Side-chain changes in a minibinder against a DUF6429 domain

A largely helical protein surface with exposed leucines and aromatic rings, bordered by charged and polar groups, poses a chemical problem with two parts. A binder must shield the nonpolar side chains from water, and it must do so without stranding a charge or a hydrogen-bonding group. The surface in this case belonged to a DUF6429 domain-containing protein from Pseudomonadota, and the binder was an 82-residue minibinder. All structures and binding effects described here were computed, so they are plausible predictions and not measurements.

Target sequence: MEIDQQKIDDAVLALMYLNLHDECRSWKSLDWQAMDRLHQEGLIDNPASKAKSVWLSKEGREKSKALFEQMFCK

Starting binder sequence: SLLDKELEKFIKEENVHPLVARILRQAATVIYNFLDRVEKGEYLPGRKEEEKEIAKSFDFSGSVEKEALKHVILTYNYIVNN

Here is the predicted structure of the unmutated complex.
Amino acid sequence: MEIDQQKIDDAVLALMYLNLHDECRSWKSLDWQAMDRLHQEGLIDNPASKAKSVWLSKEGREKSKALFEQMFCK
Amino acid sequence: SLLDKELEKFIKEENVHPLVARILRQAATVIYNFLDRVEKGEYLPGRKEEEKEIAKSFDFSGSVEKEALKHVILTYNYIVNN
């Protein structure tokens, strides 16, 4: 079965919502390639920085919550 | 750990693609750490009310490991189908 890259990126973004350690920053403990693509879409800042976490943009924060709720909340 | 053992069993039985299996192992860590922390009442300062709301979506009547595995499987189901 072919892997849907967009669904991987959605899942990673939803997990970043759960992995937030303050209002806007999430730990970098997730798939690097997915985070790089999320950065290219403007949803998070550059994961290549030396910081241990990344900032979610306003759009990234909103989408991460929506995806988390879609995947885990009923 | 019990969570790791059961996740590896699931990966084998479902023939999970290696890339997706890596994602699921990361998901298990993220989800378990959240559930373990909030079960102990250890909410992050600036997120306490939000984390309490998130915690309402989880079932703490059984083990945290079992609840984490449930949500790792939900993550898998999202990635491969709906």
């Amino acid at each position: 079965m072919e892997i849907d890259q967009q669904k991987i990126d959605d899942a990673v973004l939803a997990l970043m919502y759960l992995n937030l350690h303050d209002e806007c920053r999430s730990w970098k403990s997730l798939d690097w390639q997915a985070m790089d693509r999320l950065h290219q879409e403007g949803l998070i800042d550059n994961p290549a920085s030396k910081a241990k976490s990344v900032w979610l943009s306003k759009e990234g924060r909103e989408k991460s919550k929506a995806l988390f709720e879609q995947m885990f909340c009923k | 750990s019990l969570l790791d053992k059961e996740l590896e069993k699931f990966i084998k039985e479902e023939n999970v693609h290696p890339l997706v299996a890596r994602i699921l192992r990361q998901a298990a860590t993220v989800i378990y750490n959240f559930l373990d922390r909030v079960e102990k009442g250890e909410y992050l300062p600036g997120r306490k009310e939000e984390e309490k709301e998130i915690a309402k979506s989880f079932d703490f009547s059984g083990s945290v490991e079992k609840e984490a595995l449930k949500h790792v499987i939900l993550t898998y189901n999202y990635i491969v189908n709906n």

In the starting model, binder helix 2 lay against target I8, L15, L18 and L30. The following loop and helix 3 reached target Y17, L20, H21, R61 and F68, while helix 4 met target residues from K7 to A11, along with M71 and F72. Each mutant was made from the best design so far and compared with it. Below, every change is in the binder, and target residues are labeled as such.

1. K5→E, in helix 1, scored about level with the starting design. Neither the lysine nor the glutamate made steady contact with the target, which probably explains why reversing the charge mattered so little. A hydrogen bond appeared elsewhere, between binder N81 and target K7, but brought no clear advantage, and K5 was retained.

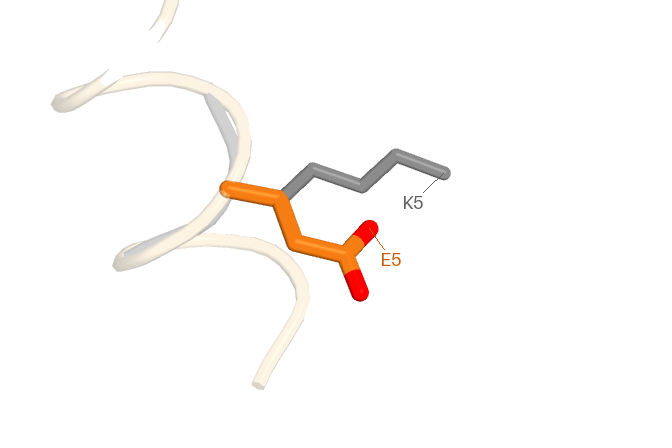
K5→E is shown with the old side chain in gray and the new one in orange; target residues, blue in these close-ups, are too distant to appear here. Dashes in these pictures mark polar contacts in a single prediction; the description keeps to bonds found in a majority of the models.

2. T75→Y, in helix 4, was predicted to destabilize the complex. Threonine had rested against target M71. Tyrosine kept that contact, added target A11, L15 and F72, and hydrogen-bonded to the backbone of target A11. However, binder L19 parted from target I8, and binder L74 from target F72. The large ring may have won its contacts by disturbing the fit of the surrounding helices.

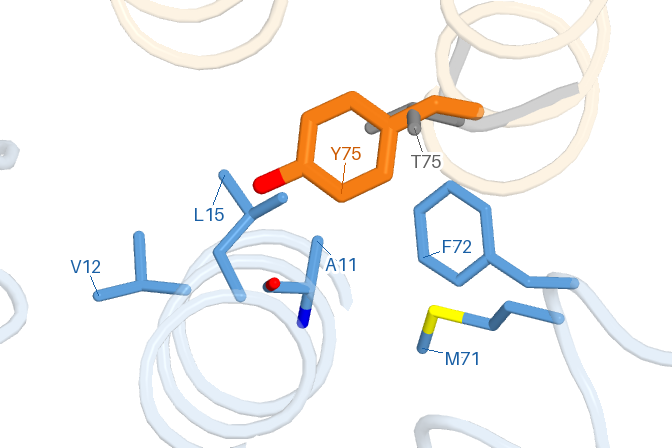
T75→Y is shown with target A11, V12, L15, M71 and F72.

3. I79→P, near the end of helix 4, scored below the starting design. Isoleucine had covered target I8 and A11, whereas proline only grazed target K7. The neighboring binder Y78 also lost its packing and hydrogen bond with target D10. Proline lacks the amide hydrogen that a helix requires, so it probably distorted this turn as well as removing a nonpolar contact.

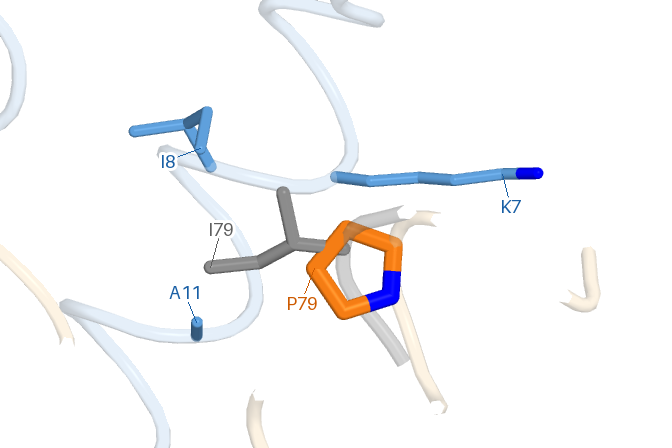
I79→P is shown with target K7, I8 and A11.

4. A27→L, in the middle of helix 2, was predicted to destabilize the complex greatly. Both side chains touched target L15, so the extra carbons found no new partner. Farther away, binder E50 lost its salt bridge to target R61, and binder L74 left target F72. The helix apparently sat so close to the target here that a larger group forced the binder to shift.

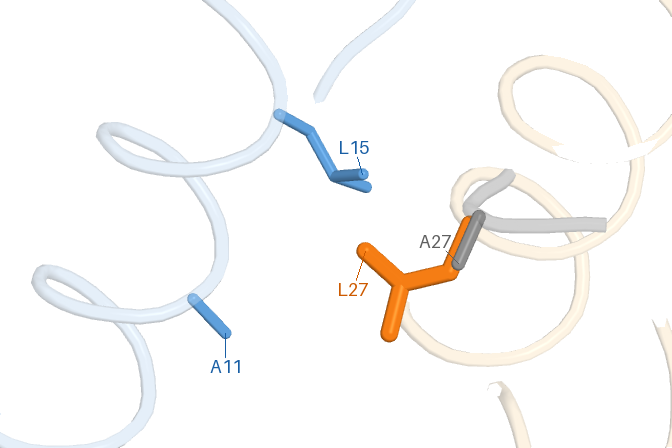
A27→L is shown with target A11 and L15.

5. With I23→H, also in helix 2, the mutant scored below the starting design. Isoleucine had packed against target I8 and D31; histidine lay against target A11 and V12 instead. Along the same helix, binder L19, A27 and V30 lost their contacts with target I8, L15 and L18, respectively. A flat, polar ring was probably a poor substitute for a branched hydrocarbon in this row.

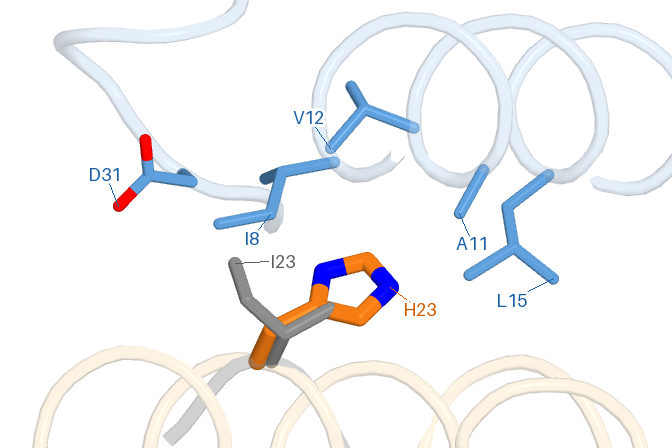
I23→H is shown with target I8, A11, V12, L15 and D31.

6. E51→D, in helix 3, was predicted to destabilize the complex. Glutamate had only brushed target L20, and the shorter aspartate had no steady partner, so the local contacts hardly explain the result. Binder V30 and I31 both lost contact with target L18. Aspartate favors helices less than glutamate does, and an indirect effect on the binder's shape is one possibility.

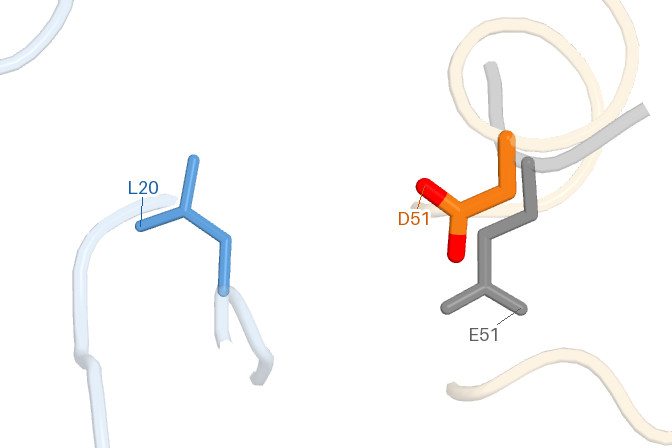
E51→D is shown with target L20.

7. N15→G, in the loop before helix 2, left the predicted stability essentially unchanged. Neither residue had a lasting contact with the target, and the rest of the interface was undisturbed. The loop seemed to tolerate the flexibility of glycine, but with nothing gained, asparagine stayed.

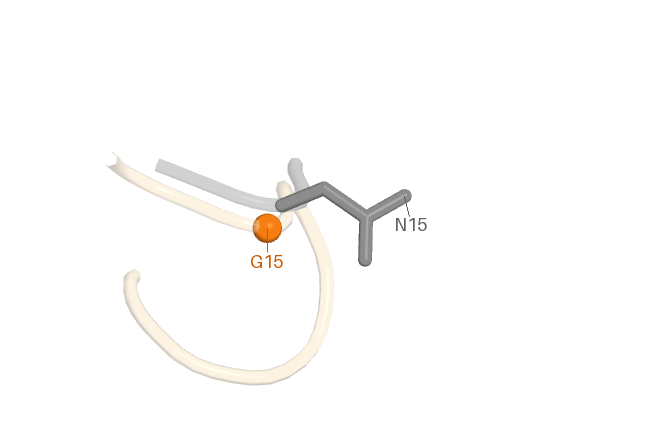
N15→G is shown, with no target residue near enough to be drawn.

8. I31→T, in helix 2, scored about the same as the starting design. Isoleucine had touched target L15 and L18, and threonine kept only the latter. In helix 4, binder H71 gained target F68, while binder T75 traded target M71 for F72. Threonine retains a branched shape and a methyl group, which may have sufficed here. The change was not carried forward.

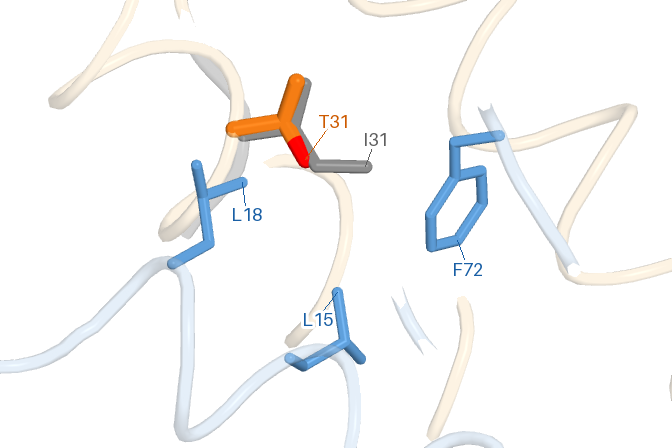
I31→T is shown with target L15, L18 and F72.

9. V30→F, in helix 2, was predicted to destabilize the complex. Valine had sat against target L18 and N19. Phenylalanine gave up target L18, spread across target L15, N19, W27, S29 and L30, and formed a backbone hydrogen bond with target N19. The salt bridge from binder E50 to target R61 disappeared. The broader contact probably came at the cost of a close fit beside target L18.

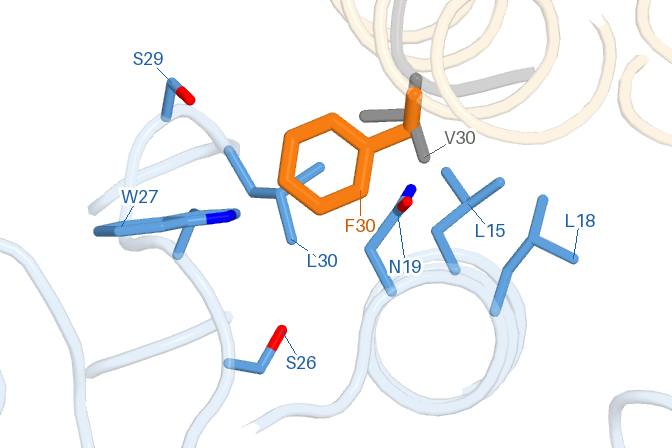
V30→F is shown with target L15, L18, N19, S26, W27, S29 and L30.

10. V30→K, at the same helix 2 position, scored below the starting design. Lysine reached target N19, S29 and L30 but found no acidic partner for its charge. As with phenylalanine, both the contact with target L18 and the bridge between binder E50 and target R61 were lost. That two such different side chains behaved alike suggested that the compact shape of valine mattered.

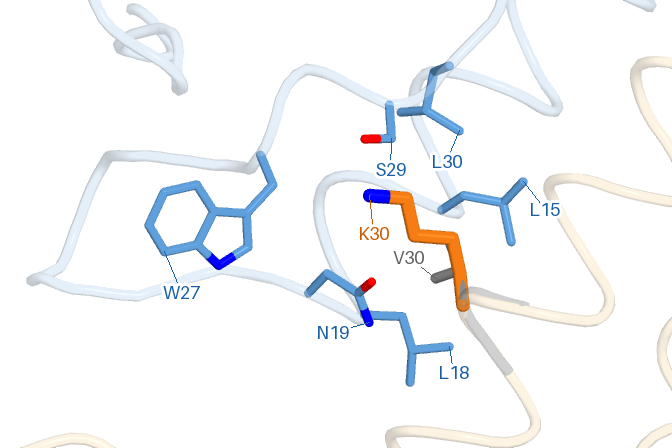
V30→K is shown with target L15, L18, N19, W27, S29 and L30.

11. I23→K, in helix 2, scored far below the starting design. Lysine kept the contacts that isoleucine had made with target I8 and D31, and added a salt bridge to the aspartate. Yet binder L19, A27 and V30 lost the same nonpolar contacts as in the histidine mutant. The new ion pair evidently could not repay the loss of a branched, nonpolar side chain that helped to seat helix 2.

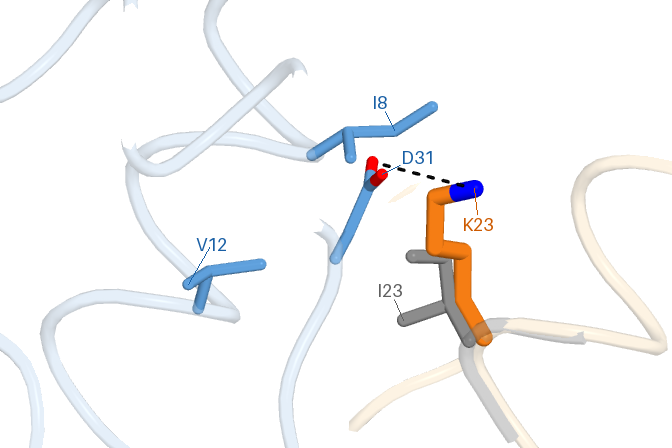
I23→K is shown with target I8, V12 and D31.

12. L44→F, in the loop between helices 2 and 3, was predicted to stabilize the complex. Leucine and phenylalanine both packed against target H21, and no other contact changed. The list of partners therefore does not explain the gain, although a flat aromatic ring may cover a histidine better than leucine can. This mutant became the best design so far, and later mutants carried F44.

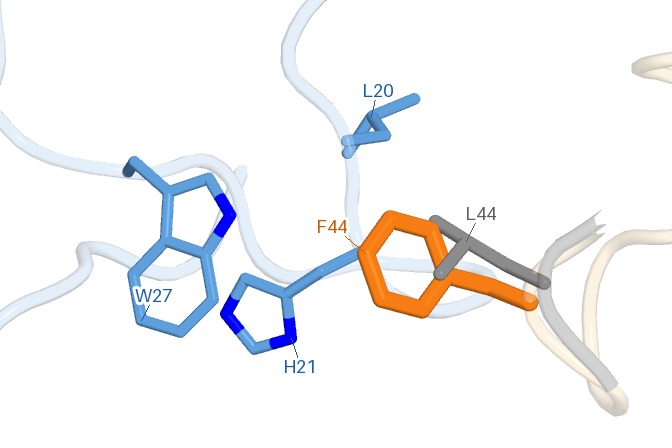
L44→F is shown with target L20, H21 and W27.

13. Q26→L, in helix 2, scored below the best design so far. Glutamine had packed against target L30 and hydrogen-bonded to the backbone of target D31. Leucine touched both residues but could not form that bond. A backbone group covered without a partner is costly, which probably outweighed any benefit from the more hydrophobic side chain.

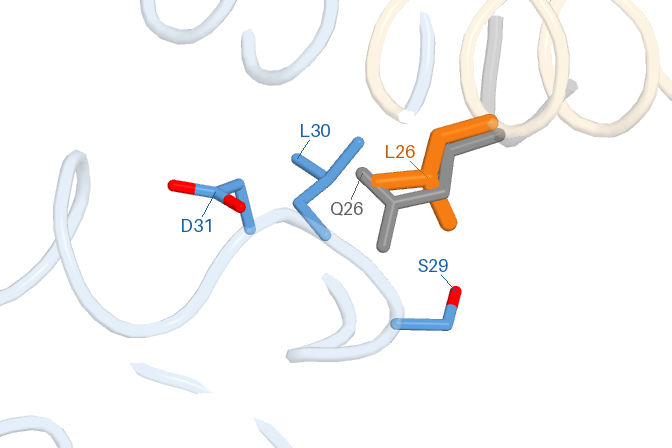
Q26→L is shown with target S29, L30 and D31.

14. For A27→Q, in helix 2, the prediction was a large destabilization of the complex. Glutamine kept alanine's contact with target L15 and added a hydrogen bond to the backbone of target A11, but binder V30 and I31 both came away from target L18. Since nonpolar leucine and polar glutamine had each carried a heavy penalty, size was the likely cause.

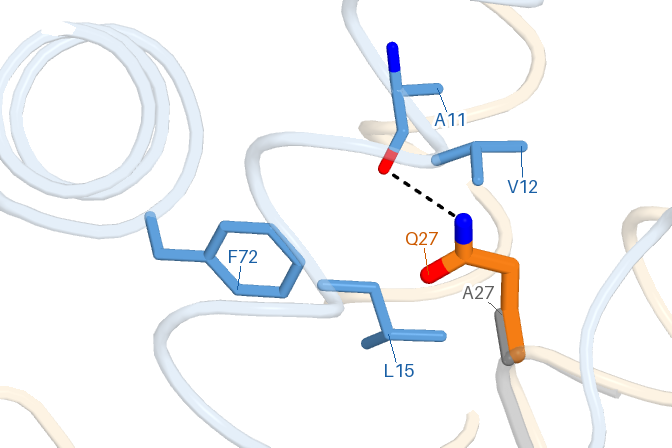
A27→Q is shown with target A11, V12, L15 and F72.

15. R47→I, in the loop before helix 3, scored above the best design so far. Arginine had touched target L20 and, in the F44 design, hydrogen-bonded to the backbone of target Y17, but its positive charge lay close to target R61. Isoleucine gave up the hydrogen bond and packed along target L20, H21, D22 and E23. Contact with target L18 also passed from binder I31 to binder F58. Relief of charge repulsion and broader packing may both have contributed. I47 joined F44 in the new best design so far.

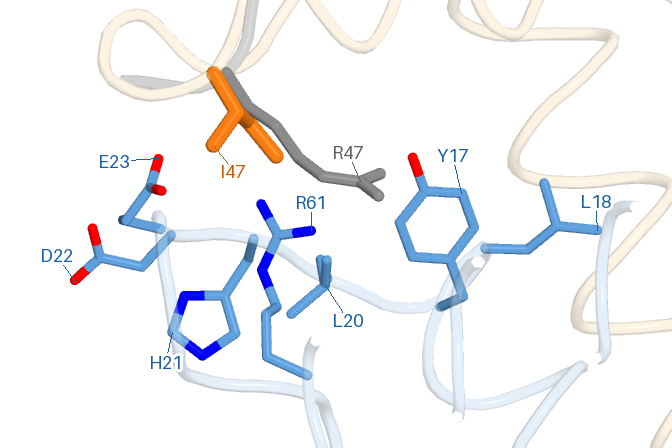
R47→I is shown with target Y17, L18, L20, H21, D22, E23 and R61.

16. I79→M, in helix 4, was predicted neither to stabilize nor to destabilize the complex appreciably. Methionine covered target I8 and A11 as isoleucine had, although binder L19 lost its contact with target I8. Unlike proline, methionine suits a helix and can still reach this nonpolar patch, which probably accounts for the tolerance. Isoleucine was kept.

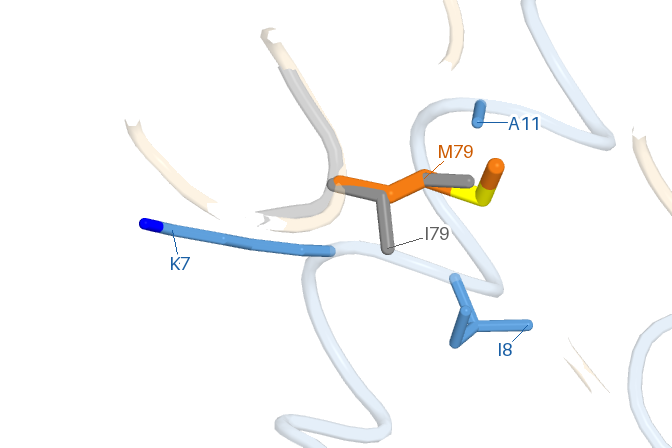
I79→M is shown with target K7, I8 and A11.

17. E50→Y, in helix 3, was predicted to destabilize the complex. Glutamate had packed against target Y17, hydrogen-bonded to it and formed a salt bridge with target R61. Tyrosine lay against target Y17 and K65 but made neither polar interaction, and binder I47 slipped off target L20 and H21. The carboxylate thus appeared to anchor this region, perhaps positioning the nearby loop as well.

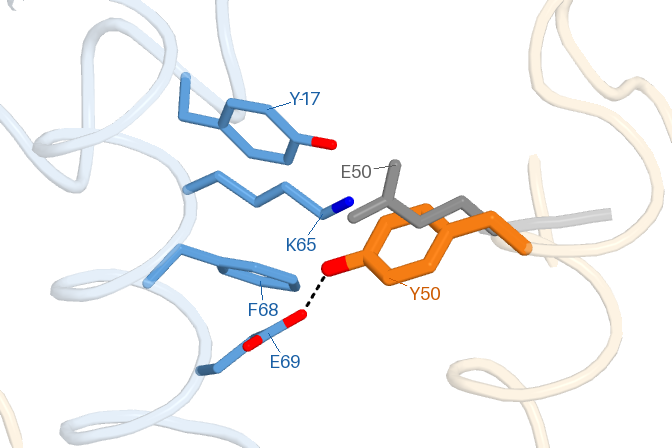
E50→Y is shown with target Y17, K65, F68 and E69, with the old binder laid onto the new pose.

18. L19→I, early in helix 2, scored on a par with the best design so far. Leucine had packed against target I8, while its isomer made only glancing contact. This interaction had also been lost without penalty in the I31→T and I79→M mutants, so it probably contributed little by itself. Leucine remained in place.

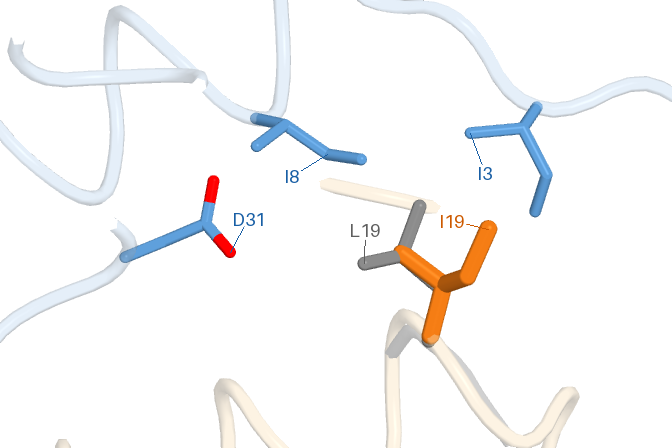
L19→I is shown with target I3, I8 and D31.

19. V30→R, in helix 2, scored far below the best design so far. In that design, valine touched target L18, N19 and L30. Arginine kept target N19 and hydrogen-bonded to target S29, but left both leucines and formed no salt bridge. All three larger replacements at this position had abandoned target L18, consistent with a space suited to a short nonpolar group. The uncompensated charge may have added to the cost.

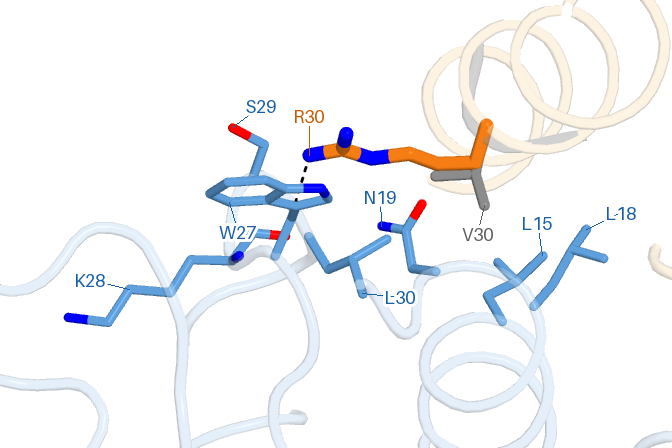
V30→R is shown with target L15, L18, N19, W27, K28, S29 and L30.

The best design overall was the double mutant L44→F/R47→I. It scored far above the starting design, and its interface was predicted with confidence.

Final binder sequence: SLLDKELEKFIKEENVHPLVARILRQAATVIYNFLDRVEKGEYFPGIKEEEKEIAKSFDFSGSVEKEALKHVILTYNYIVNN

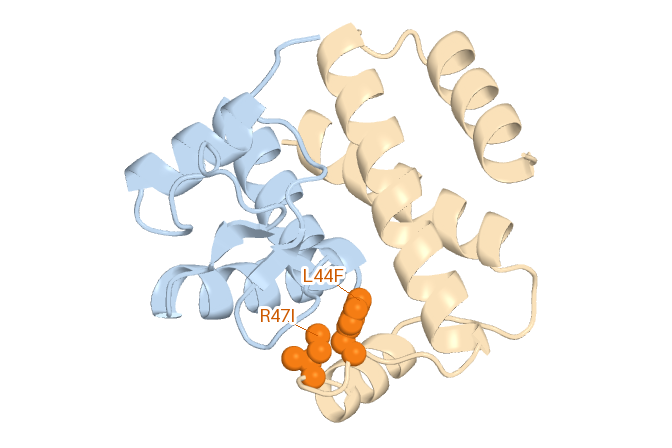
The final complex is shown with the target in pale blue, the binder in pale orange and the side chains that differ from the start as orange spheres.

For this target, the predictions favored a closely fitted helix 2, with branched, nonpolar I23 against target I8, very small A27 against target L15, and compact V30 against target L18, N19 and L30. They favored polar side chains where these had well-placed partners: binder Q26 with the backbone of target D31, and binder E50 with target Y17 and R61. Both predicted gains came from the loop between helices 2 and 3, with an aromatic ring at position 44 beside target H21 and an uncharged, nonpolar residue at position 47 along target residues 20 to 23.

In helix 4, the models preferred threonine to tyrosine at position 75 and accepted either isoleucine or methionine at position 79. Binder R22, F34, I54, F58 and Y78 also contacted the target, but were never varied, so their importance remained untested. Binder positions 5, 15, 19 and 31 each tolerated the one change tried.

The predictions disfavored added bulk at binder positions 27, 30 and 75, polar or charged groups at 23, positive charge near target R61, proline at 79, aspartate at 51, and loss of the polar interactions at 26 and 50. A new hydrogen bond or salt bridge did not make up for disturbed packing in the modelled complex.